Target, a NusG-like N-terminal domain-containing protein from unclassified Euryarchaeota: MDDRNLWILSYDVDGRDRSTASRVCHLIFGRKNTTTEAGITKPYEQAGFIHRPGVVWVGQSVLILPRGDAMELRRRLEGMGVSVGLGRLTIGDPDLTVFRRRRRRGTSS

Starting nanobody, numbered sequentially along its chain: QLQLVESGGGLVQAGGSMRLSCAASRNLIRLMTGWHRQAPGKQRELVAKIINGVIIYADSVKGRFTISRDNTKNTVYLQMNSLKVEDTAVYYCAAQDFLGNLTYWGQGTQVTVSS

Backbone model:
Amino acid sequence: MDDRNLWILSYDVDGRDRSTASRVCHLIFGRKNTTTEAGITKPYEQAGFIHRPGVVWVGQSVLILPRGDAMELRRRLEGMGVSVGLGRLTIGDPDLTVFRRRRRRGTSS
Amino acid sequence: QLQLVESGGGLVQAGGSMRLSCAASRNLIRLMTGWHRQAPGKQRELVAKIINGVIIYADSVKGRFTISRDNTKNTVYLQMNSLKVEDTAVYYCAAQDFLGNLTYWGQGTQVTVSS
């Protein structure tokens, strides 16, 4: 049932905002990190959205993912000031304008 | 503004093949592109769509139709094989920009499959 409700998510991070771009990268792709206790450094991994079942990165700031994950990722990206577009990917696609998030660009050439 | 121009439609006998082309006025990066069709008296329905390496087909055309996209030529193709009378429709090229919340449509090209 849920795999029949796949969505496409497109996002746009201003490359000049390196802090936000880094946080977005970690949110989506995860990160390898370390922790130190009692003077001993140990590795650990923070999972990103692409590690969740059914989430696929298809390049150029575009993901395909289940509806619930898409809504969560949109909320978290928008909370960072990132522009997000969503649409359904399923057959019988009724209207790809269901999510009316206007994109704001810092610059264009 | 993005303009889409379809070509390749016409009359074909059942069992035959036809290739549709859709030329875009600019690059298709980050756009989901595809084909929809509308038979007389019916609602417009998805036929196939493509973004990057991901392709979706309507069940009624799987195995018979192939969508492809040449980003260097800004062109989307639909190869239609084993055509049936029920494939008769006006075929529309579409491009969707999810960030801009915009869908661009071509003018349509008629495909008529005769028995």
């Amino acid at each position: 049932m849920d795999d029949r409700n796949l969505w496409i998510l497109s996002y746009d991070v201003d490359g000049r905002d390196r802090s936000t771009a880094s946080r977005v990268c970690h949110l989506i792709f995860g990160r390898k990190n370390t922790t130190t206790e009692a003077g001993i450094t140990k590795p650990y991994e923070q999972a990103g959205f692409i590690h969740r079942p059914g989430v696929v990165w298809v390049g150029q700031s575009v993901l395909i993912l289940p509806r619930g994950d898409a809504m969560e990722l949109r909320r978290r990206l928008e909370g960072m000031g990132v522009s997000v577009g969503l649409g359904r990917l399923t057959i019988g696609d009724p209207d790809l304008t269901v999510f009316r998030r206007r994109r704001r660009r810092g610059t264009s050439s | 503004q993005l303009q889409l121009v379809e070509s390749g439609g016409g009359l074909v006998q059942a069992g035959g093949s036809m290739r549709l082309s859709c030329a875009a006025s600019r690059n298709l990066i980050r756009l989901m592109t595809g084909w929809h069709r509308q038979a007389p008296g019916k609602q417009r329905e998805l036929v196939a769509k493509i973004i990057n390496g991901v392709i979706i087909y309507a069940d009624s055309v799987k195995g018979r139709f192939t969508i492809s996209r040449d980003n260097t030529k800004n062109t989307v193709y639909l190869q239609m094989n084993s055509l049936k009378v029920e494939d008769t429709a006006v075929y529309y090229c579409a491009a969707q920009d999810f960030l801009g919340n915009l869908t661009y449509w071509g003018q349509g090209t008629q495909v008529t499959v005769s028995s």

All structures and binding effects described here are computed predictions, not measurements.

## Variant 1

Predicted affinity falls after the CDR3 mutations D97R, L99F and N101P, so the starting design remains the baseline. Of the original residues, only L99 has steady contacts, lying against target S10, Y11, D12, S83 and V84. The variant has no reliable pose, leaving the cause unclear, though proline may restrict the loop's shape.

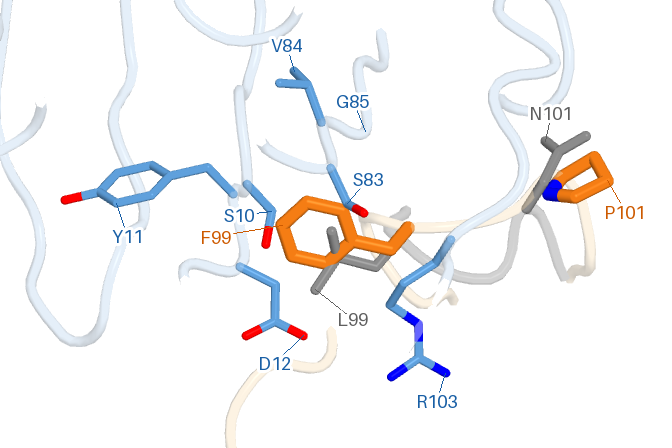
L99F and N101P overlaid on the earlier pose near target S10–D12 and S83–G85, with old side chains gray, new ones orange and target residues blue. Each close-up shows one of several predicted models, with close polar atoms joined by dashes; only those that persist from model to model count as bonds in the text.

## Variant 2

Between the baseline and the I51Y, F98L, L99F variant, the better predicted binder is the variant, which becomes the baseline. In CDR2, Y51 keeps isoleucine's contact with target I8, reaches V62 and hydrogen-bonds to S10. In CDR3, L98 gives up target I8 and G87 but forms a backbone-to-backbone hydrogen bond with L86, while F99 trades target D12 for G85.

The pose shifts: binder R30 gains a salt bridge to target D12, binder K49 bonds to the target's R88 backbone, and binder N52 leaves the target's V58 backbone and meets V62. No single mutation can be credited.

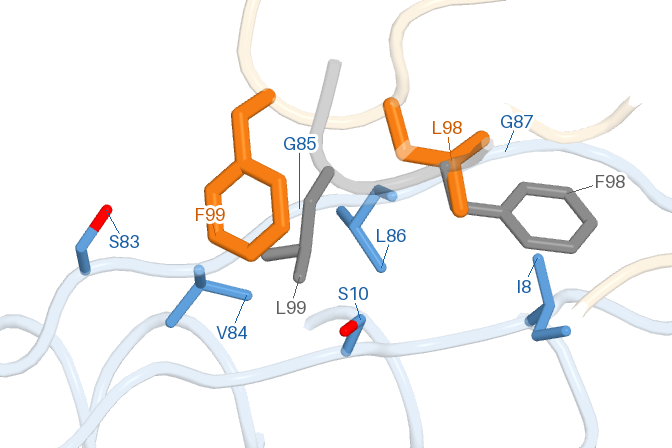
F98L and L99F beside target I8, S10 and S83–G87.

## Variant 3

Judged against the baseline, the M32G variant's modelled hold is far looser. M32, in CDR1, rests on target I8, and with glycine the binder cannot be placed confidently. Removing the side chain probably costs hydrophobic contact and makes the loop more flexible. M32 stays.

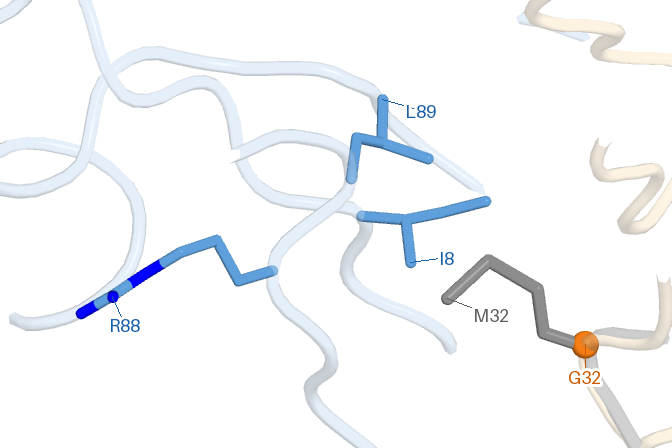
M32G overlaid on the earlier pose near target I8, R88 and L89.

## Variant 4

Y51L, in CDR2, is predicted to be strongly unfavorable and is dropped. Tyrosine covers target I8, S10 and V62 and hydrogen-bonds to S10, whereas leucine yields no dependable pose. Its shorter reach and lack of a hydroxyl could each contribute.

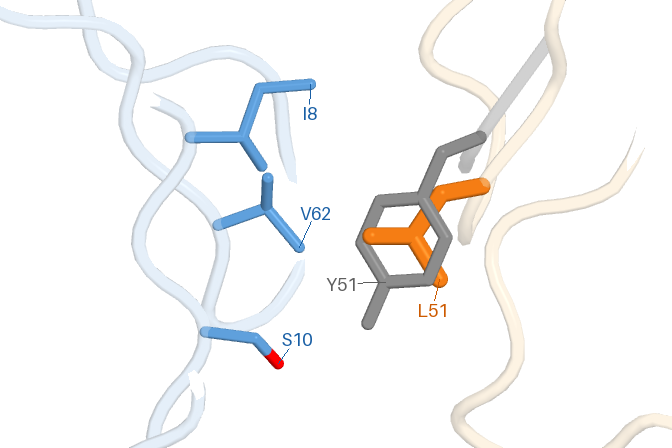
Y51L beside target I8, S10 and V62.

## Variant 5

Computed affinity improves after N52R, in CDR2, and the mutation is carried forward. Asparagine hydrogen-bonds to target Q60 and touches V62. Arginine lies against both, bonds to the target's S10 and Q60 backbone, and forms a salt bridge with D12. Its length and positive charge seem to suit this polar, acidic patch.

As the pose shifts, binder F99 gains target D12, while binder K49 and I56 lose their respective contacts with target R88 and T90.

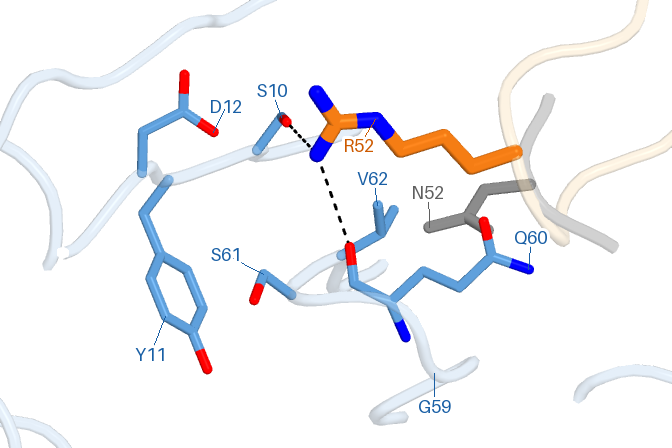
N52R among target S10–D12 and G59–V62.

## Variant 6

Of the baseline and the R52L variant, the baseline is by far the better predicted binder and is kept. Leucine's side chain cannot reproduce arginine's bonds to target S10, D12 and Q60, which may be why no credible pose emerges.

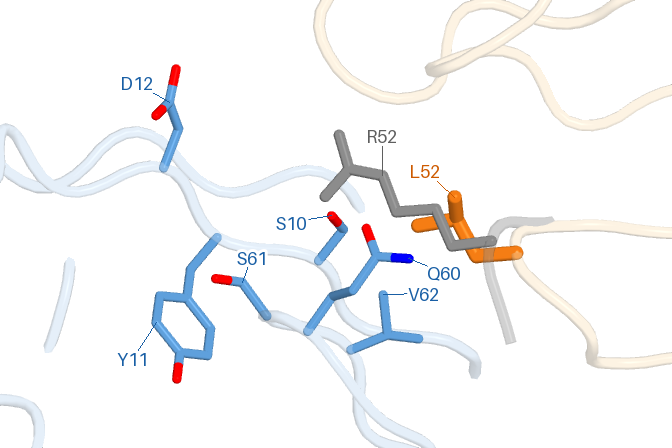
R52L beside target S10–D12 and Q60–V62.

## Variant 7

Compared with the baseline, the R52E variant is expected to hold the target much more loosely. Its placement is uncertain, but glutamate would put a negative charge near target D12, plausibly turning a salt bridge into repulsion. R52 stays.

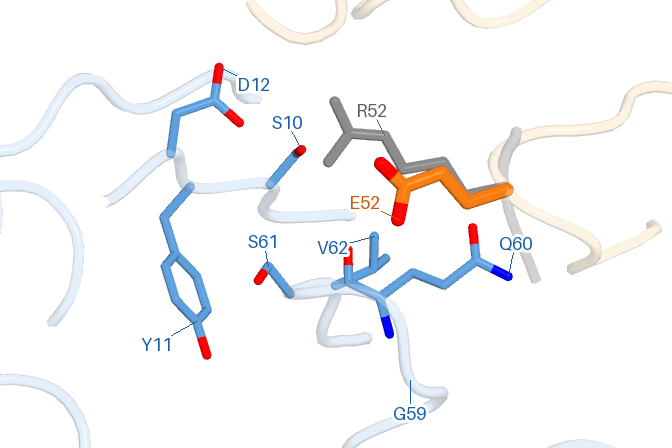
R52E overlaid on the earlier pose near target S10, D12, Q60 and V62.

## Variant 8

Y51F is computed to be strongly unfavorable, so tyrosine is retained. Phenylalanine preserves the ring that meets target I8, S10 and V62, yet gives no reliable pose. Only the hydroxyl is missing, which, together with Y51L, suggests that the hydrogen bond to target S10 matters.

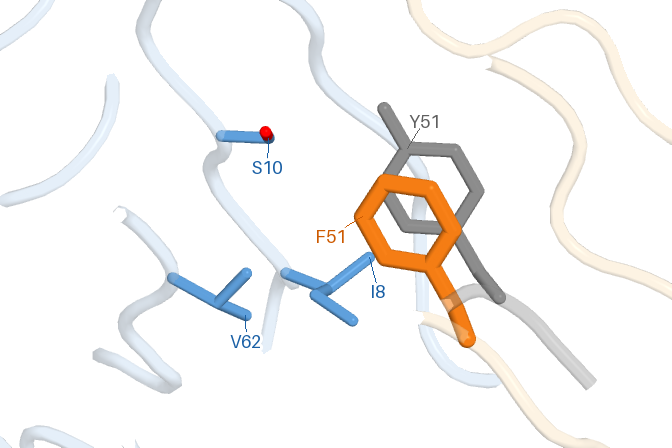
Y51F beside target I8, S10 and V62.

## Variant 9

Predicted affinity rises after I29R, G53S and I56L, and all three enter the baseline. In CDR1, I29 has no steady partner, whereas R29 forms a salt bridge with target D12. In CDR2, G53 only grazes the target, whereas S53 hydrogen-bonds to its V58 backbone. Binder L56 keeps target L89 but loses P94.

Binder K49 also regains its bond to target R88, while binder R52 no longer pairs with target D12. The new polar contacts may explain the gain, but no mutation is tested alone.

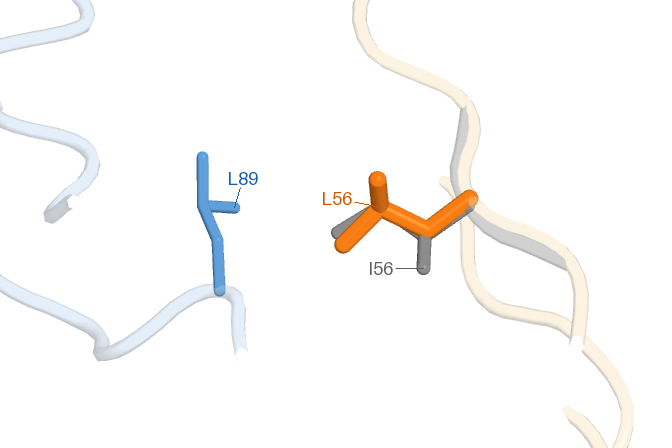
I56L beside target L89, with the old binder overlaid on the new pose.

## Variant 10

Between the baseline and the Y51K, R52G, V54Y variant, predictions heavily favor the baseline, which stands. No trustworthy pose emerges. These CDR2 mutations remove both side chains that bond to target S10, and tyrosine may crowd the hydrophobic spot valine occupies against target I8, V58 and I64.

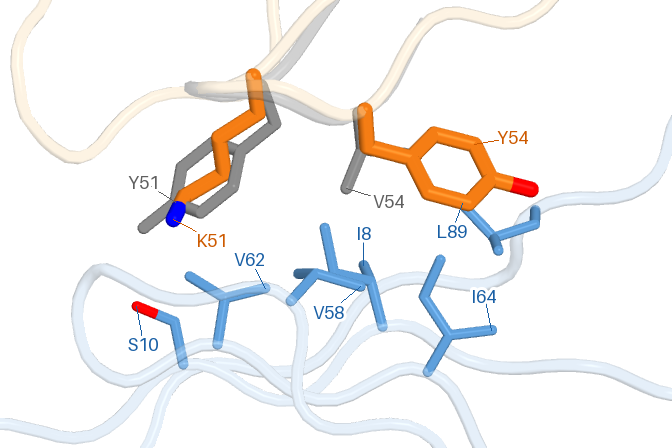
Y51K and V54Y overlaid on the earlier pose near target I8, S10, V58, V62 and I64.

## Variant 11

Against the baseline, the R29N, R52H, F99L variant has a far looser predicted hold and is discarded. Its pose is unresolved. Asparagine lacks R29's charge for target D12, histidine lacks R52's reach between target S10 and Q60, and leucine may cover target S10–D12 and S83–G85 less fully. Any of these could contribute.

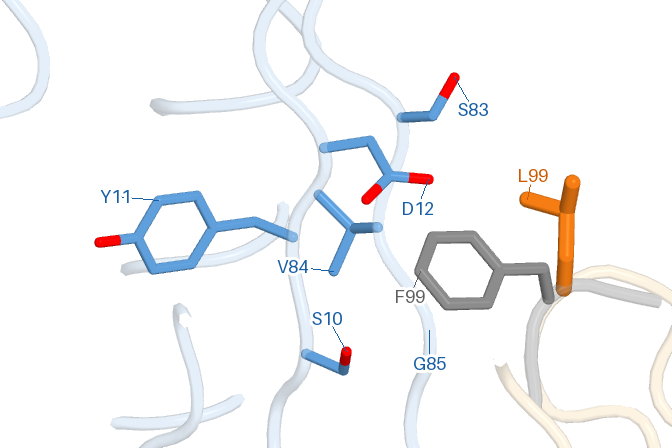
F99L overlaid on the earlier pose near target S10–D12 and S83–G85.

## Variant 12

Y57L, in CDR2, has essentially no predicted effect and is not adopted. Neither side chain engages the target steadily. The pose nevertheless shifts, restoring binder R52's salt bridge with target D12 while bringing binder D59 near the like-charged target D95. These effects may cancel.

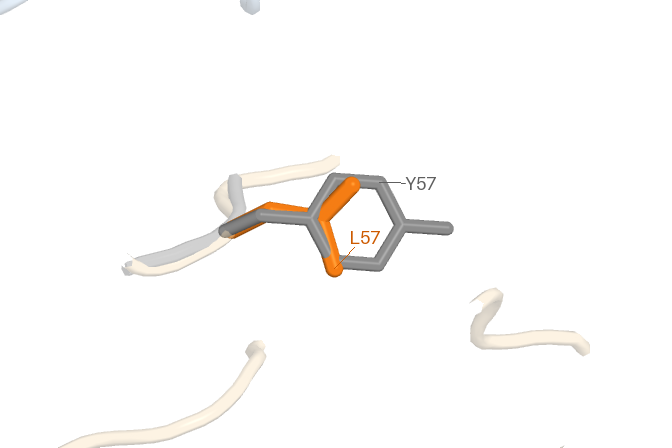
Y57L, with the old binder overlaid on the new pose and no target residue close enough to draw.

## Variant 13

Modelled affinity drops sharply after K49V, S53R and L98R, so the baseline stands. Originally, these positions hydrogen-bond to the target backbone at R88, V58 and L86, respectively. The variant cannot be placed reliably. Valine cannot supply lysine's bond, and the bulky, charged arginines may fit poorly so near the target backbone.

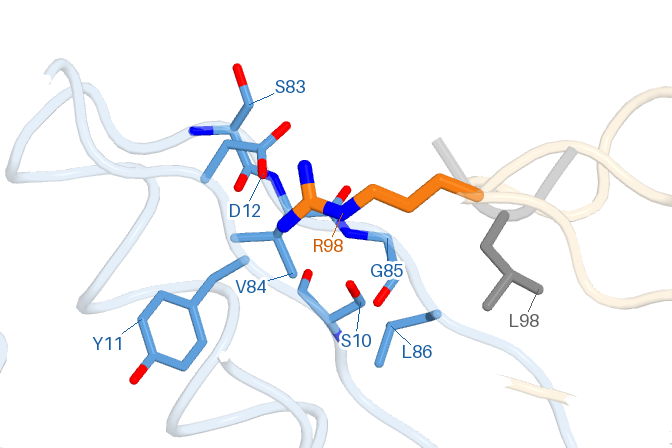
L98R overlaid on the earlier pose near target S10–D12 and S83–L86.

## Variant 14

Of the baseline and the R29G, R30K, T103L variant, the baseline is expected to bind far better and is kept. Both CDR1 arginines pair with target D12, while T103, in CDR3, has no steady contact. Glycine removes one charge and lysine reshapes the other, a plausible cause, though there is no dependable pose to check.

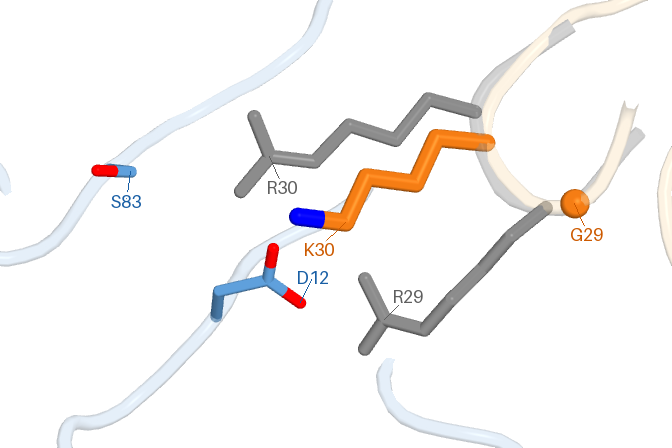
R29G and R30K overlaid on the earlier pose near target D12 and S83.

## Variant 15

Relative to the baseline, the R52T, S53W, L98F variant's computed grip is much looser, and it is set aside. Its binding position is uncertain. Threonine is probably too short to span target S10 and Q60, and tryptophan adds bulk where serine bonds to target V58. Phenylalanine at 98 is accommodated in the starting design, but its effect here is unknown.

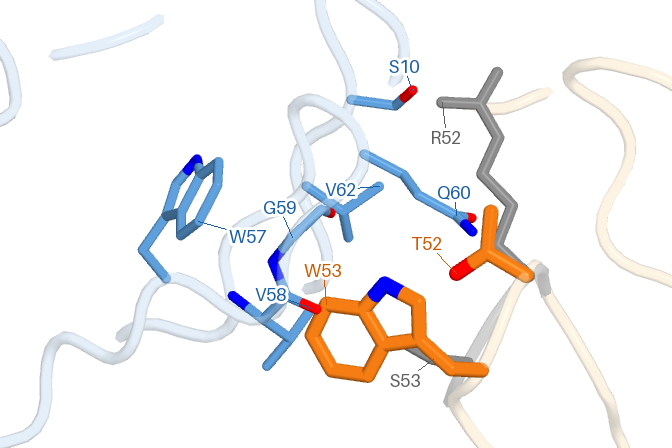
R52T and S53W overlaid on the earlier pose near target S10, W57–Q60 and V62.

## Variant 16

I55T, in CDR2, is predicted to be about neutral, and the baseline keeps isoleucine. Neither residue makes lasting contact with the target, which probably explains why a polar side chain is tolerated between two interface positions.

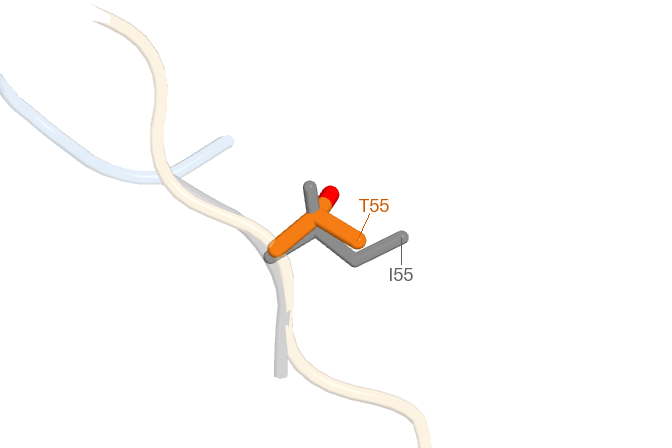
I55T, with the old binder overlaid on the new pose and no target residue near enough to show.

## Variant 17

Expected affinity is greatly reduced after R52V, V54F and L98N, and none is kept. No convincing pose is found. Valine cannot make arginine's hydrogen bonds, phenylalanine may be too large against target I8, V58 and I64, and asparagine replaces a nonpolar side chain at target G85 and L86. Their effects cannot be separated.

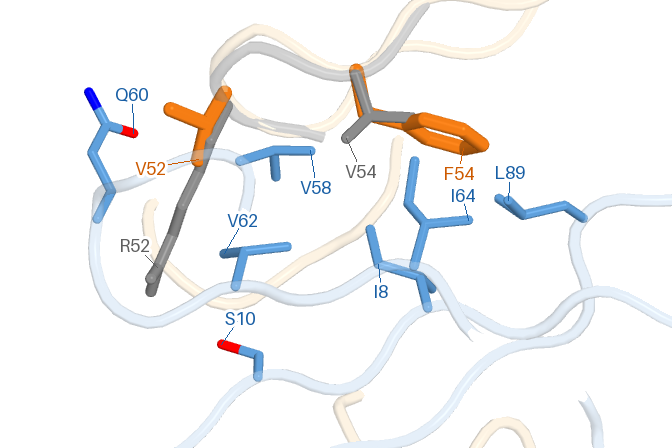
R52V and V54F overlaid on the earlier pose near target I8, S10, V58, Q60 and I64.

## Variant 18

Between the baseline and the K49E, S53T, L56N variant, the baseline is much the better predicted binder and is retained. With no reliable pose, the cause is uncertain. Glutamate cannot donate lysine's hydrogen bond to the target's R88 backbone, threonine adds a branch near target V58, and polar asparagine probably suits target L89 poorly.

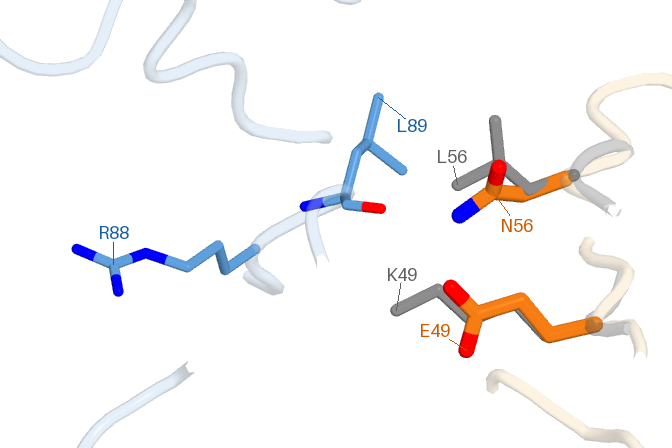
K49E and L56N overlaid on the earlier pose near target R88 and L89.

## The resulting design

The best design overall is variant 9: QLQLVESGGGLVQAGGSMRLSCAASRNLRRLMTGWHRQAPGKQRELVAKIYRSVILYADSVKGRFTISRDNTKNTVYLQMNSLKVEDTAVYYCAAQDLFGNLTYWGQGTQVTVSS

It carries I29R, I51Y, N52R, G53S, I56L, F98L and L99F. It is predicted to bind far better than the starting nanobody, with moderate confidence in the modelled interface.

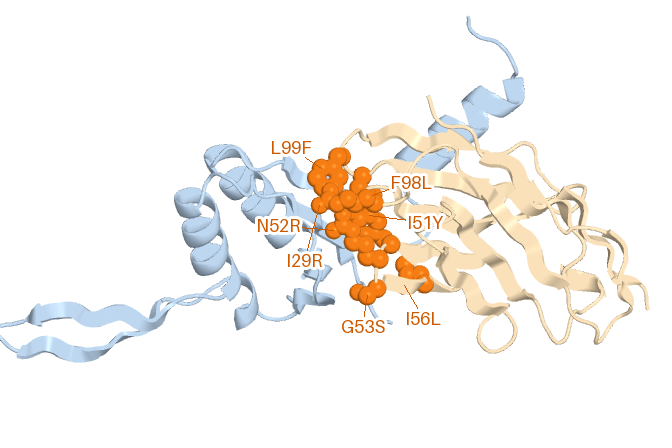
The final complex, with the target pale blue, the binder pale orange and side chains that differ from the start as orange spheres.

## What the target wants

The predictions favor hydrophobic contact across the target's strands, supported by well-placed polar groups. Single mutations give the clearest evidence, supporting methionine at binder position 32 against target I8, tyrosine at 51 with its hydroxyl on target S10, and arginine at 52 reaching target S10 and Q60.

Combined mutations and modelled contacts suggest the rest. Arginines at binder positions 29 and 30 complement target D12, while binder K49 and S53 bond to the target backbone. Among the binder's nonpolar residues, compact V54 meets target I8, V58 and I64, L56 meets target L89, and framework L46 meets target I91. In CDR3, L98 and F99 cover the target's S83–L86 strand.

Binder positions 55 and 57 tolerate the mutations tried, without gain. The predictions argue against removing the side chain at 32, losing the hydroxyl at 51, or putting a hydrophobic or acidic residue at 52. More tentatively, they disfavor bulk at 53 and 54, polar side chains at 56 and 98, and less positive charge facing target D12.